A proline at the start of a target helix was the landmark of this site, and several side chains of the starting binder gathered around it. The target was a putative acetyltransferase from Bdellovibrio, and the site also took in a neighbouring strand and loop. The binder was a helical minibinder of 71 residues.

Target sequence: MKVENRLNDKFVLAIPGAGEGVLSYRRGRNNALDLYSTVVPEAARGQNLGDKLVRAALDFAKQEGVKVIPTCPYVAHWFSKHPEESGMLL

Starting binder: NKSPEEIIKEGSEFIASYFNKEVIDKQAEKYTYHLVELHRDEMPGLSYKELEKLFAKEIEKLKKEFLLKNQ

Backbone model:
Amino acid sequence: MKVENRLNDKFVLAIPGAGEGVLSYRRGRNNALDLYSTVVPEAARGQNLGDKLVRAALDFAKQEGVKVIPTCPYVAHWFSKHPEESGMLL
Amino acid sequence: NKSPEEIIKEGSEFIASYFNKEVIDKQAEKYTYHLVELHRDEMPGLSYKELEKLFAKEIEKLKKEFLLKNQ
């Protein structure tokens, strides 16, 4: 399974037969990735898609040399559990 | 070294701090599965369904408390 980045719109992870996990984003201050909505379809829950989506967004942010904004409550909570990534926060 | 009860309560309180009266029912549904996804590795002795029930119960409690305070 690979996360697709639909540029300036969303990170998508498709599960055959179960739909797509989606992490929606937009550009914010300092060209940061504003991660504002995370959705995992019911049939795909329990497969850690949220974590995979956030990590893909962080990898992209690192490649671009930008920070992220944790507007989505899932993402904010994810960062509280992964303090080693806190340097990526705007 | 938090107990399962502490993890469920504290995680639910964190995400419930984002409750918005206008969309709270949609938030409660979404937050329940977000919490299970975020915390299941800390409670490997509980199944996804068991965790879902525990988080749903706590989220419903917090939703009712929020609505009472924000009438």
């Amino acid at each position: 399974m690979k996360v697709e980045n639909r540029l300036n719109d969303k990170f998508v992870l498709a599960i055959p037969g179960a739909g797509e996990g989606v992490l929606s984003y937009r550009r914010g201050r300092n060209n940061a990735l504003d991660l504002y909505s995370t959705v995992v379809p019911e049939a795909a829950r329990g497969q850690n898609l949220g974590d995979k989506l956030v990590r893909a967004a962080l990898d992209f942010a690192k490649q671009e040399g930008v920070k992220v904004i944790p507007t989505c409550p899932y993402v904010a909570h994810w960062f509280s559990k992964h303090p080693e990534e806190s340097g990526m926060l705007l | 070294n938090k107990s399962p009860e502490e993890i469920i309560k504290e995680g639910s309180e964190f995400i419930a701090s984002y409750f918005n009266k206008e969309v709270i029912d949609k938030q409660a549904e979404k937050y329940t599965y977000h919490l299970v996804e975020l915390h299941r590795d800390e409670m490997p002795g509980l199944s996804y369904k068991e965790l879902e029930k525990l988080f749903a119960k706590e989220i419903e409690k917090l939703k009712k408390e929020f609505l009472l305070k924000n009438q």

All structures and binding outcomes here were computed, and none was measured. Each step mutated the reference, the best binder up to that point, and was compared with it.

The first mutation, Leu35Tyr in binder helix 2, replaced a leucine that only grazed target His77. It scored far below the reference, and the variant could not be placed reliably on the target. The leucine's slight contact does not explain this, though a tyrosine ring may have lacked room.

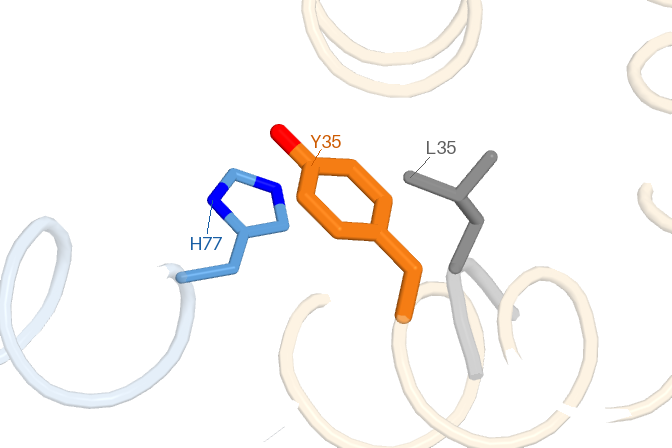
Leu35Tyr, overlaid on the reference pose near target His77, with the old side chain in gray, the new one in orange and the target in blue. Each close-up shows one of several predicted models, with close polar atoms joined by dashes; some don't hold up in repeat predictions, and the text doesn't count them.

Tyr31Asn, also in helix 2, removed a ring that lay against target Pro73. This was predicted to diminish binding. The asparagine found no lasting partner, although binder Phe14 and Ile15 gained contacts with target Ser80 and His77, respectively. Aromatic faces stack well on proline, and a short amide probably could not do the same.

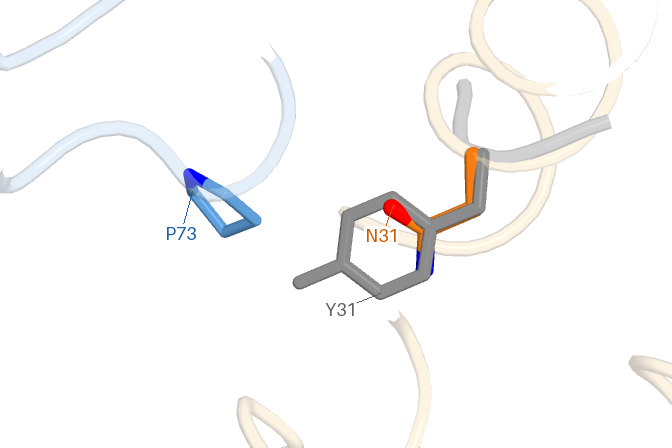
Tyr31Asn beside target Pro73.

In helix 1, Ile15Tyr changed another side chain resting on target Pro73. The variant scored above the reference and took its place. Tyr15 kept the proline contact, reached target His77 and hydrogen-bonded to the backbone of target Tyr74, while binder Asp41 gained a salt bridge to target Lys81. The longer side chain probably helped by joining wider packing to a polar anchor.

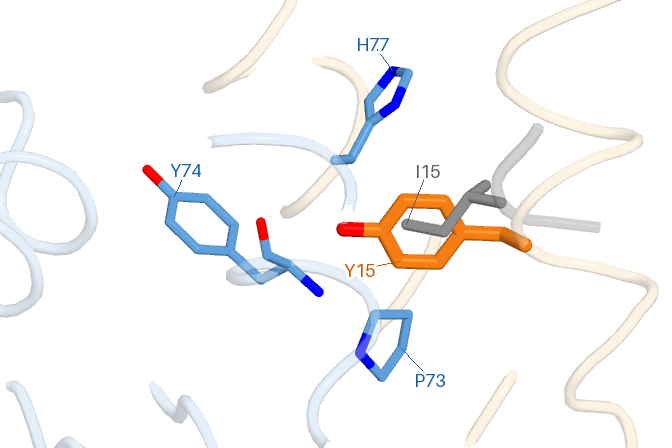
Ile15Tyr with target Pro73, Tyr74 and His77.

Glu42Phe replaced a helix 2 glutamate that formed a salt bridge with target Lys81. Predicted binding diminished. The phenylalanine leaned on the lysine, but that residue also lost its salt bridge to binder Asp41 and its hydrogen bond to the backbone of binder Leu38. Nonpolar contact was apparently a poor substitute for charge pairing.

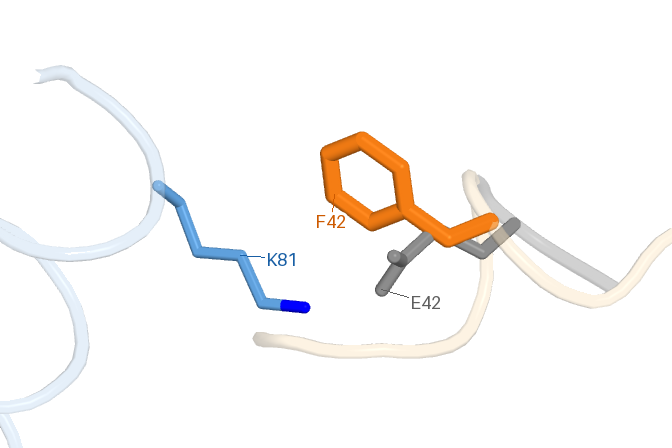
Glu42Phe next to target Lys81.

Leu38Thr shortened a helix 2 residue that nestled among target Tyr74, His77 and Trp78. The result scored far below the reference, with no dependable binding pose. Threonine is smaller, more polar and less suited to a helix, so it likely left this aromatic patch poorly filled.

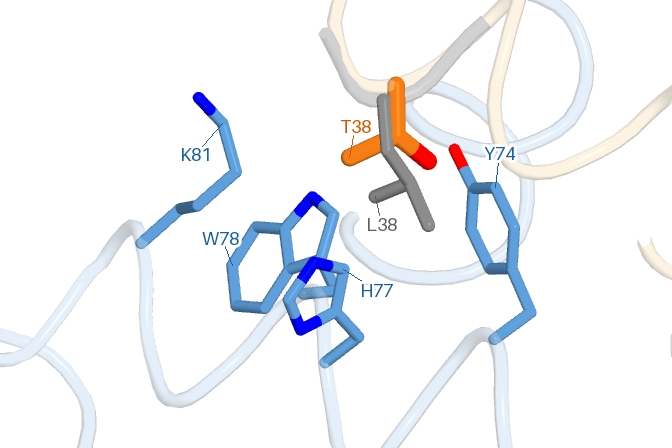
Leu38Thr, overlaid on the reference pose among target Tyr74, His77, Trp78 and Lys81.

The next step combined His34Asn and Glu42Asp in helix 2. The histidine had touched target Thr38 and Tyr74 and hydrogen-bonded to the Thr38 backbone, and the glutamate had paired with target Lys81. The variant scored about level with the reference and was not kept. Asn34 retained only the Tyr74 contact, Asp42 preserved the salt bridge, and binder Tyr15 shifted its hydrogen bond to target His77. Both shorter residues seemed tolerable, although opposing effects could have cancelled.

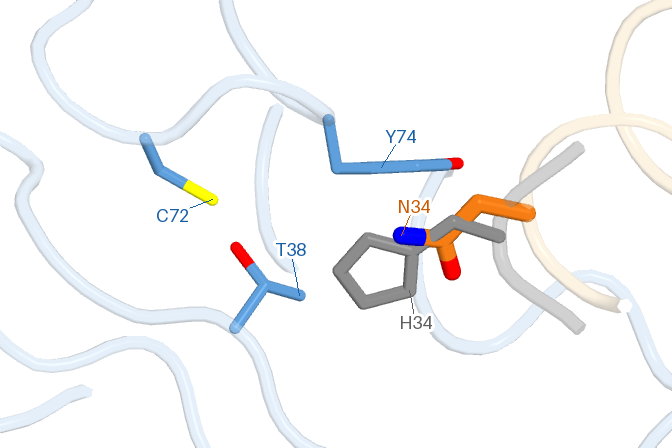
His34Asn with target Thr38, Cys72 and Tyr74.

Lys30Glu reversed the charge of a helix 2 lysine that brushed target strand residues Ser37, Thr38 and Val39. It was predicted to diminish binding sharply. The glutamate made no stable contact, and the salt bridge from binder Asp41 to target Lys81 disappeared. The lysine's charge may have mattered more than its light contacts suggested.

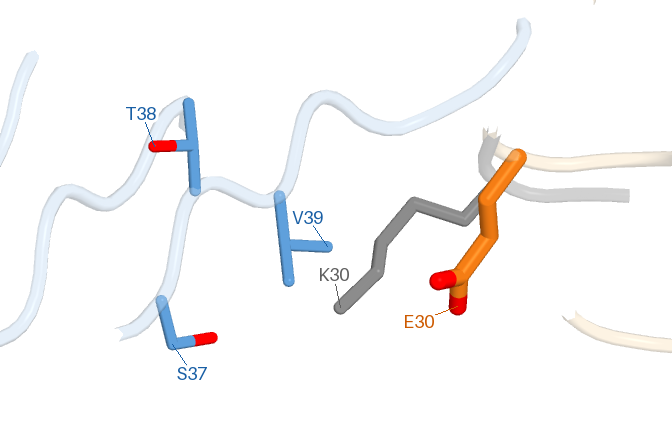
Lys30Glu facing target Ser37, Thr38 and Val39.

Phe14Gln exchanged a helix 1 ring that covered target Pro73, Ala76 and His77 for an amide. The variant scored below the reference. Gln14 touched His77 and hydrogen-bonded to it, but let go of the proline and alanine. The new bond evidently did not repay the lost nonpolar packing.

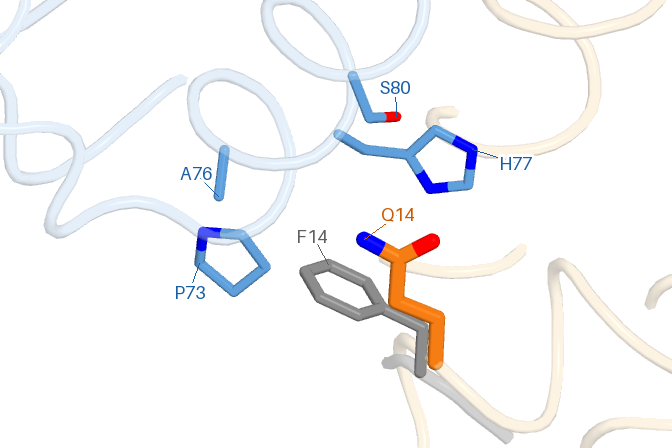
Phe14Gln with target Pro73, Ala76, His77 and Ser80.

Glu29Met and His34Trp came together in helix 2, replacing a glutamate salt-bridged to target Arg45 and the histidine that met target Thr38 and Tyr74. The pair scored far below the reference, and no trustworthy pose emerged. Crowding by tryptophan, loss of the salt bridge or both could have been responsible.

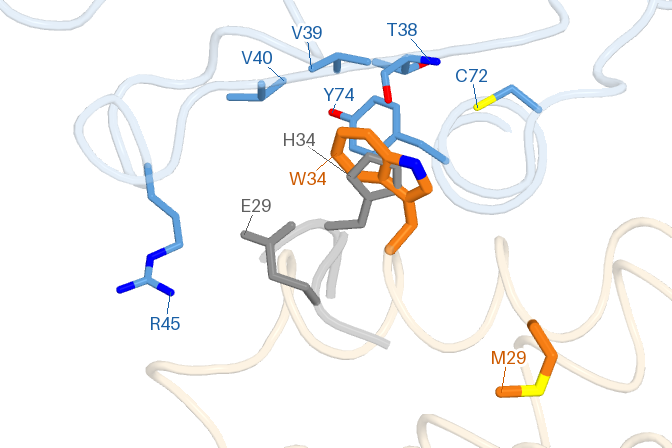
Glu29Met and His34Trp with target Thr38, Val40, Arg45 and Tyr74.

Tyr15Phe and Tyr18Phe removed the hydroxyls from two helix 1 rings. Both had rested on target Pro73, and Tyr15 had also met target His77 and bonded to the target Tyr74 backbone. Together they were predicted to diminish binding. The rings stayed on the proline, but the hydrogen bond was gone and binder Phe14 slipped off Pro73. That bond was a plausible cause, though the step did not separate the two hydroxyls.

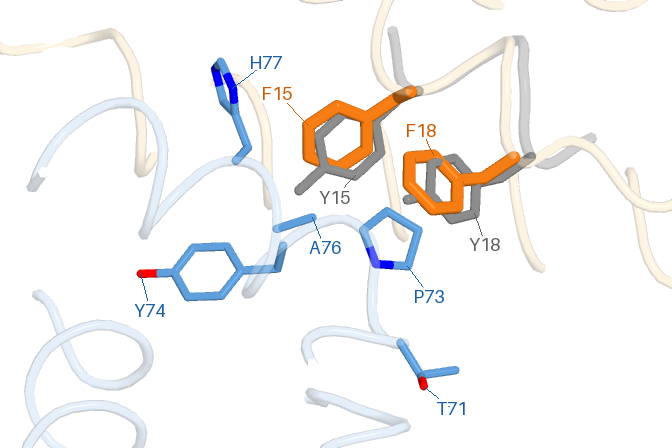
Tyr15Phe and Tyr18Phe around target Pro73, Tyr74 and His77.

Tyr18Gln changed just one of those tyrosines, whose partner was target Pro73. It scored far below the reference. The glutamine still touched the proline, so the contacts alone do not explain the drop. A flexible amide may simply have covered it less well than a flat ring.

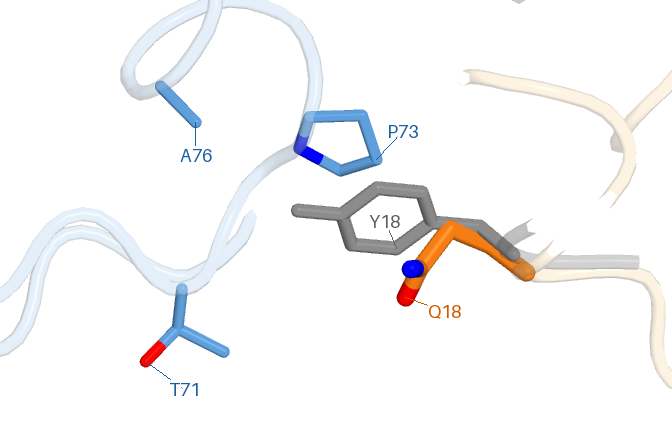
Tyr18Gln near target Thr71, Pro73 and Ala76.

His34Gln and Arg40Met altered two helix 2 residues that hydrogen-bonded to the target backbone, the histidine at Thr38 and the arginine at Gly46. The combination was predicted to boost binding, and both mutations entered the reference. Gln34 kept the Thr38 bond and the contact with target Tyr74, whereas Met40 had no steady partner. Glutamine may have reached the strand where the shorter asparagine had not, but neither mutation could be credited alone.

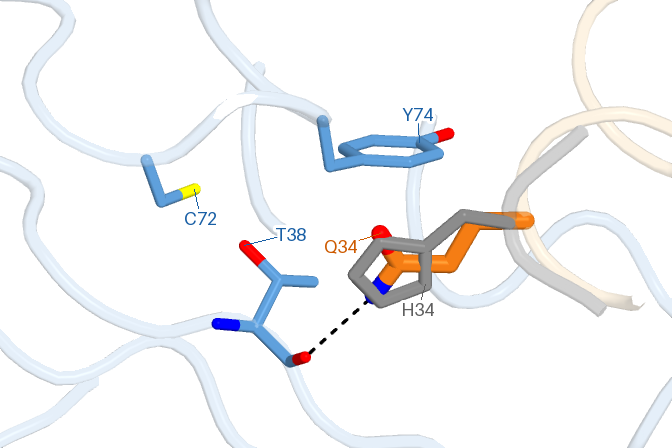
His34Gln with target Thr38, Cys72 and Tyr74.

His39Asn replaced a helix 2 histidine that lay against target His77 and hydrogen-bonded to it. This scored above the reference and was carried forward. Asn39 bonded to both His77 and target Lys81, while the backbone of binder Leu38 gave up its bond to that lysine. The compact amide probably fitted better between the two polar side chains.

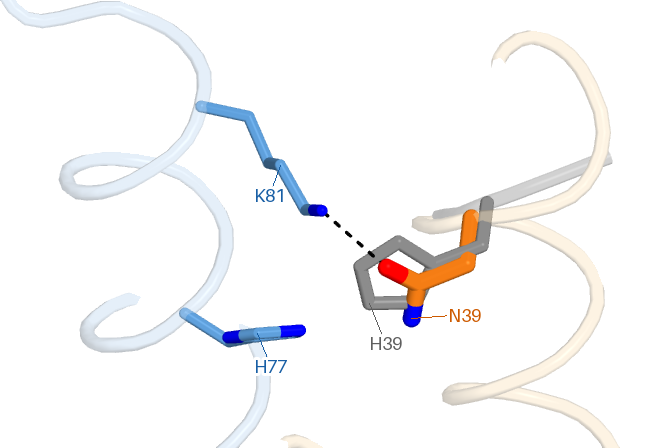
His39Asn with target His77 and Lys81.

Lys30Trp put a large ring in place of the lysine that skimmed target Ser37, Thr38 and Val39. Predicted binding was greatly diminished, even though the tryptophan settled against Val39. As glutamate had also fared badly here, the position seemed to need a positive charge or lysine's slender reach.

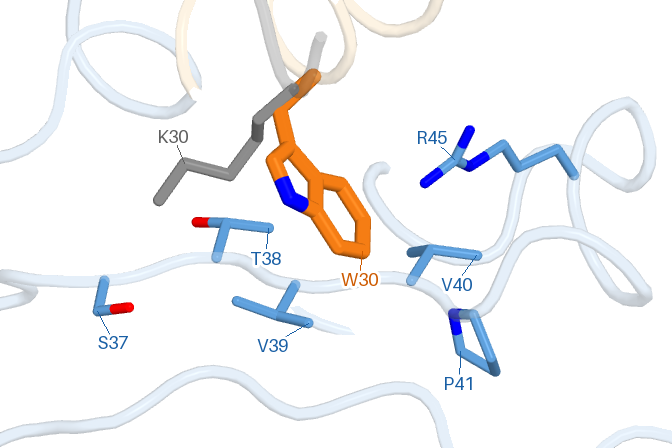
Lys30Trp along target Ser37, Thr38, Val39 and Val40.

Tyr33Asn removed a helix 2 ring that lay on target loop residues Val40 and Arg45 and hydrogen-bonded to the Val40 backbone. The variant scored far below the reference and had no convincing placement. Asparagine was presumably too short to supply both the packing and the bond.

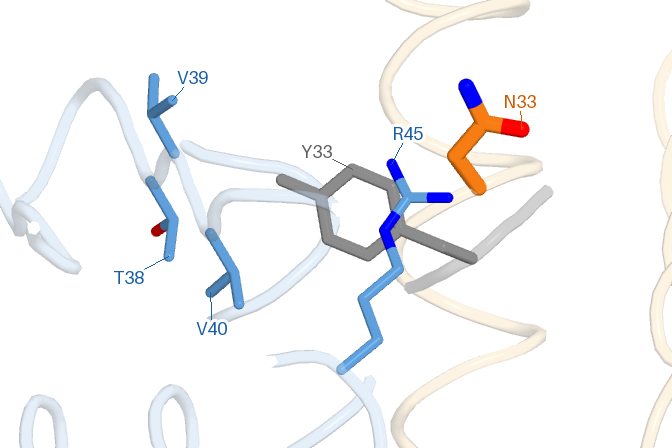
Tyr33Asn near target Thr38, Val39, Val40 and Arg45.

Tyr31Arg swapped the helix 2 ring on target Pro73 for a long, charged chain. It was predicted to diminish binding severely, and the binder's position became uncertain. Like the asparagine result, this suggested a preference for a ring against the proline, with arginine's charge perhaps adding a further cost.

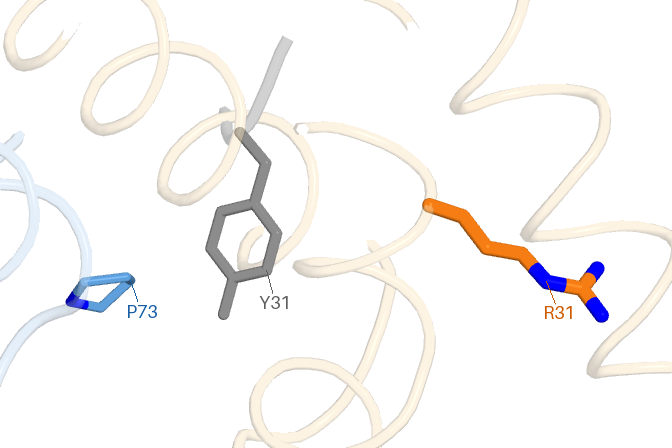
Tyr31Arg, overlaid on the reference pose beside target Pro73.

Glu37Asp shortened a helix 2 acid that touched target Arg45 and Gly46 and hydrogen-bonded to the Gly46 backbone. Predicted binding was essentially unchanged, and the reference stood. Asp37 kept the bond, and Tyr48 in binder helix 3 picked up contact with Arg45. Either length of acid appeared able to reach the loop.

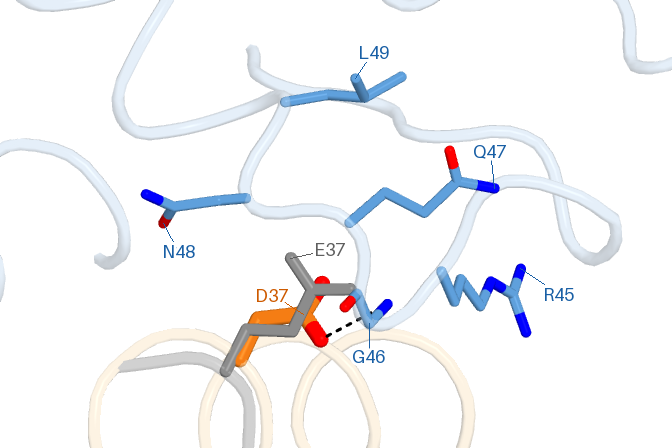
Glu37Asp by target Arg45, Gly46, Gln47, Asn48 and Leu49.

Glu37Asn gave the same position, with its bond to target Gly46, a neutral amide. It scored far below the reference, and no reliable complex was obtained. Since aspartate is nearly the same size and was tolerated, the negative charge was probably what counted, perhaps by attracting the loop's backbone NH groups and nearby target Arg45.

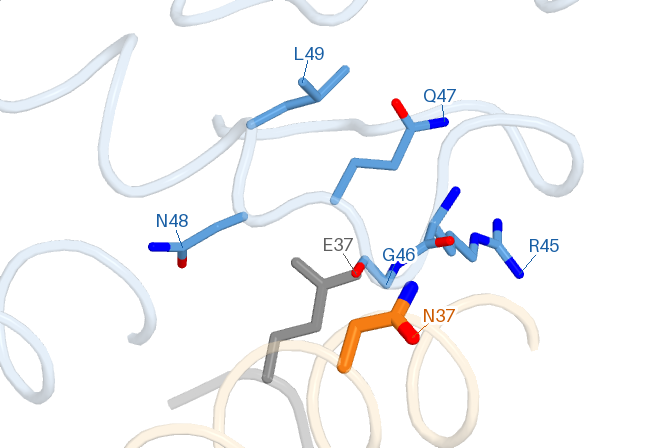
Glu37Asn, overlaid on the reference pose by target Arg45, Gly46, Gln47, Asn48 and Leu49.

The best design overall carried Ile15Tyr, His34Gln, His39Asn and Arg40Met. It scored far above the starting binder, and its interface was predicted with confidence.

Final binder: NKSPEEIIKEGSEFYASYFNKEVIDKQAEKYTYQLVELNMDEMPGLSYKELEKLFAKEIEKLKKEFLLKNQ

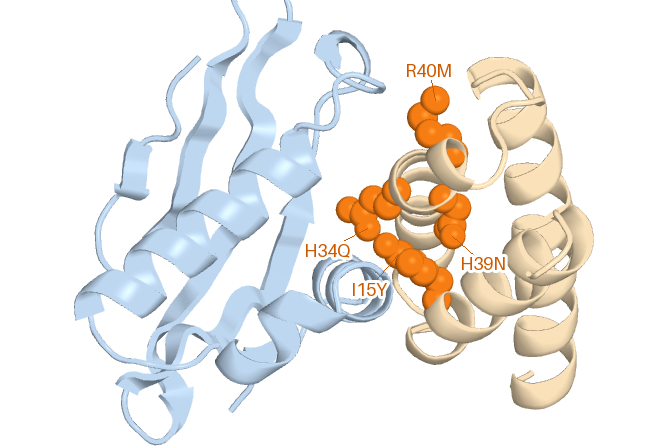
The whole final complex, with the target in pale blue, the binder in pale orange and the side chains that differ from the start as orange spheres.

The predictions favored a binder that surrounded target Pro73 and its helix with aromatic rings at positions 14, 15, 18 and 31, with tyrosine at 15 able to bond to the target backbone. Further along that target helix, they favored leucine at binder position 38 against the aromatic patch, asparagine at 39 to link target His77 and Lys81, and an acid at 42 to pair with that lysine.

Along the target strand and loop, they favored binder Lys30, Tyr33 and an acid of either length at 37. A modest polar side chain suited position 34, although the gain with glutamine was seen only alongside Met40. The changes to avoid, by these predictions, were polar replacements for the rings or Leu38, loss of the charges at 30, 37 and 42, and added bulk at 35 and possibly 34.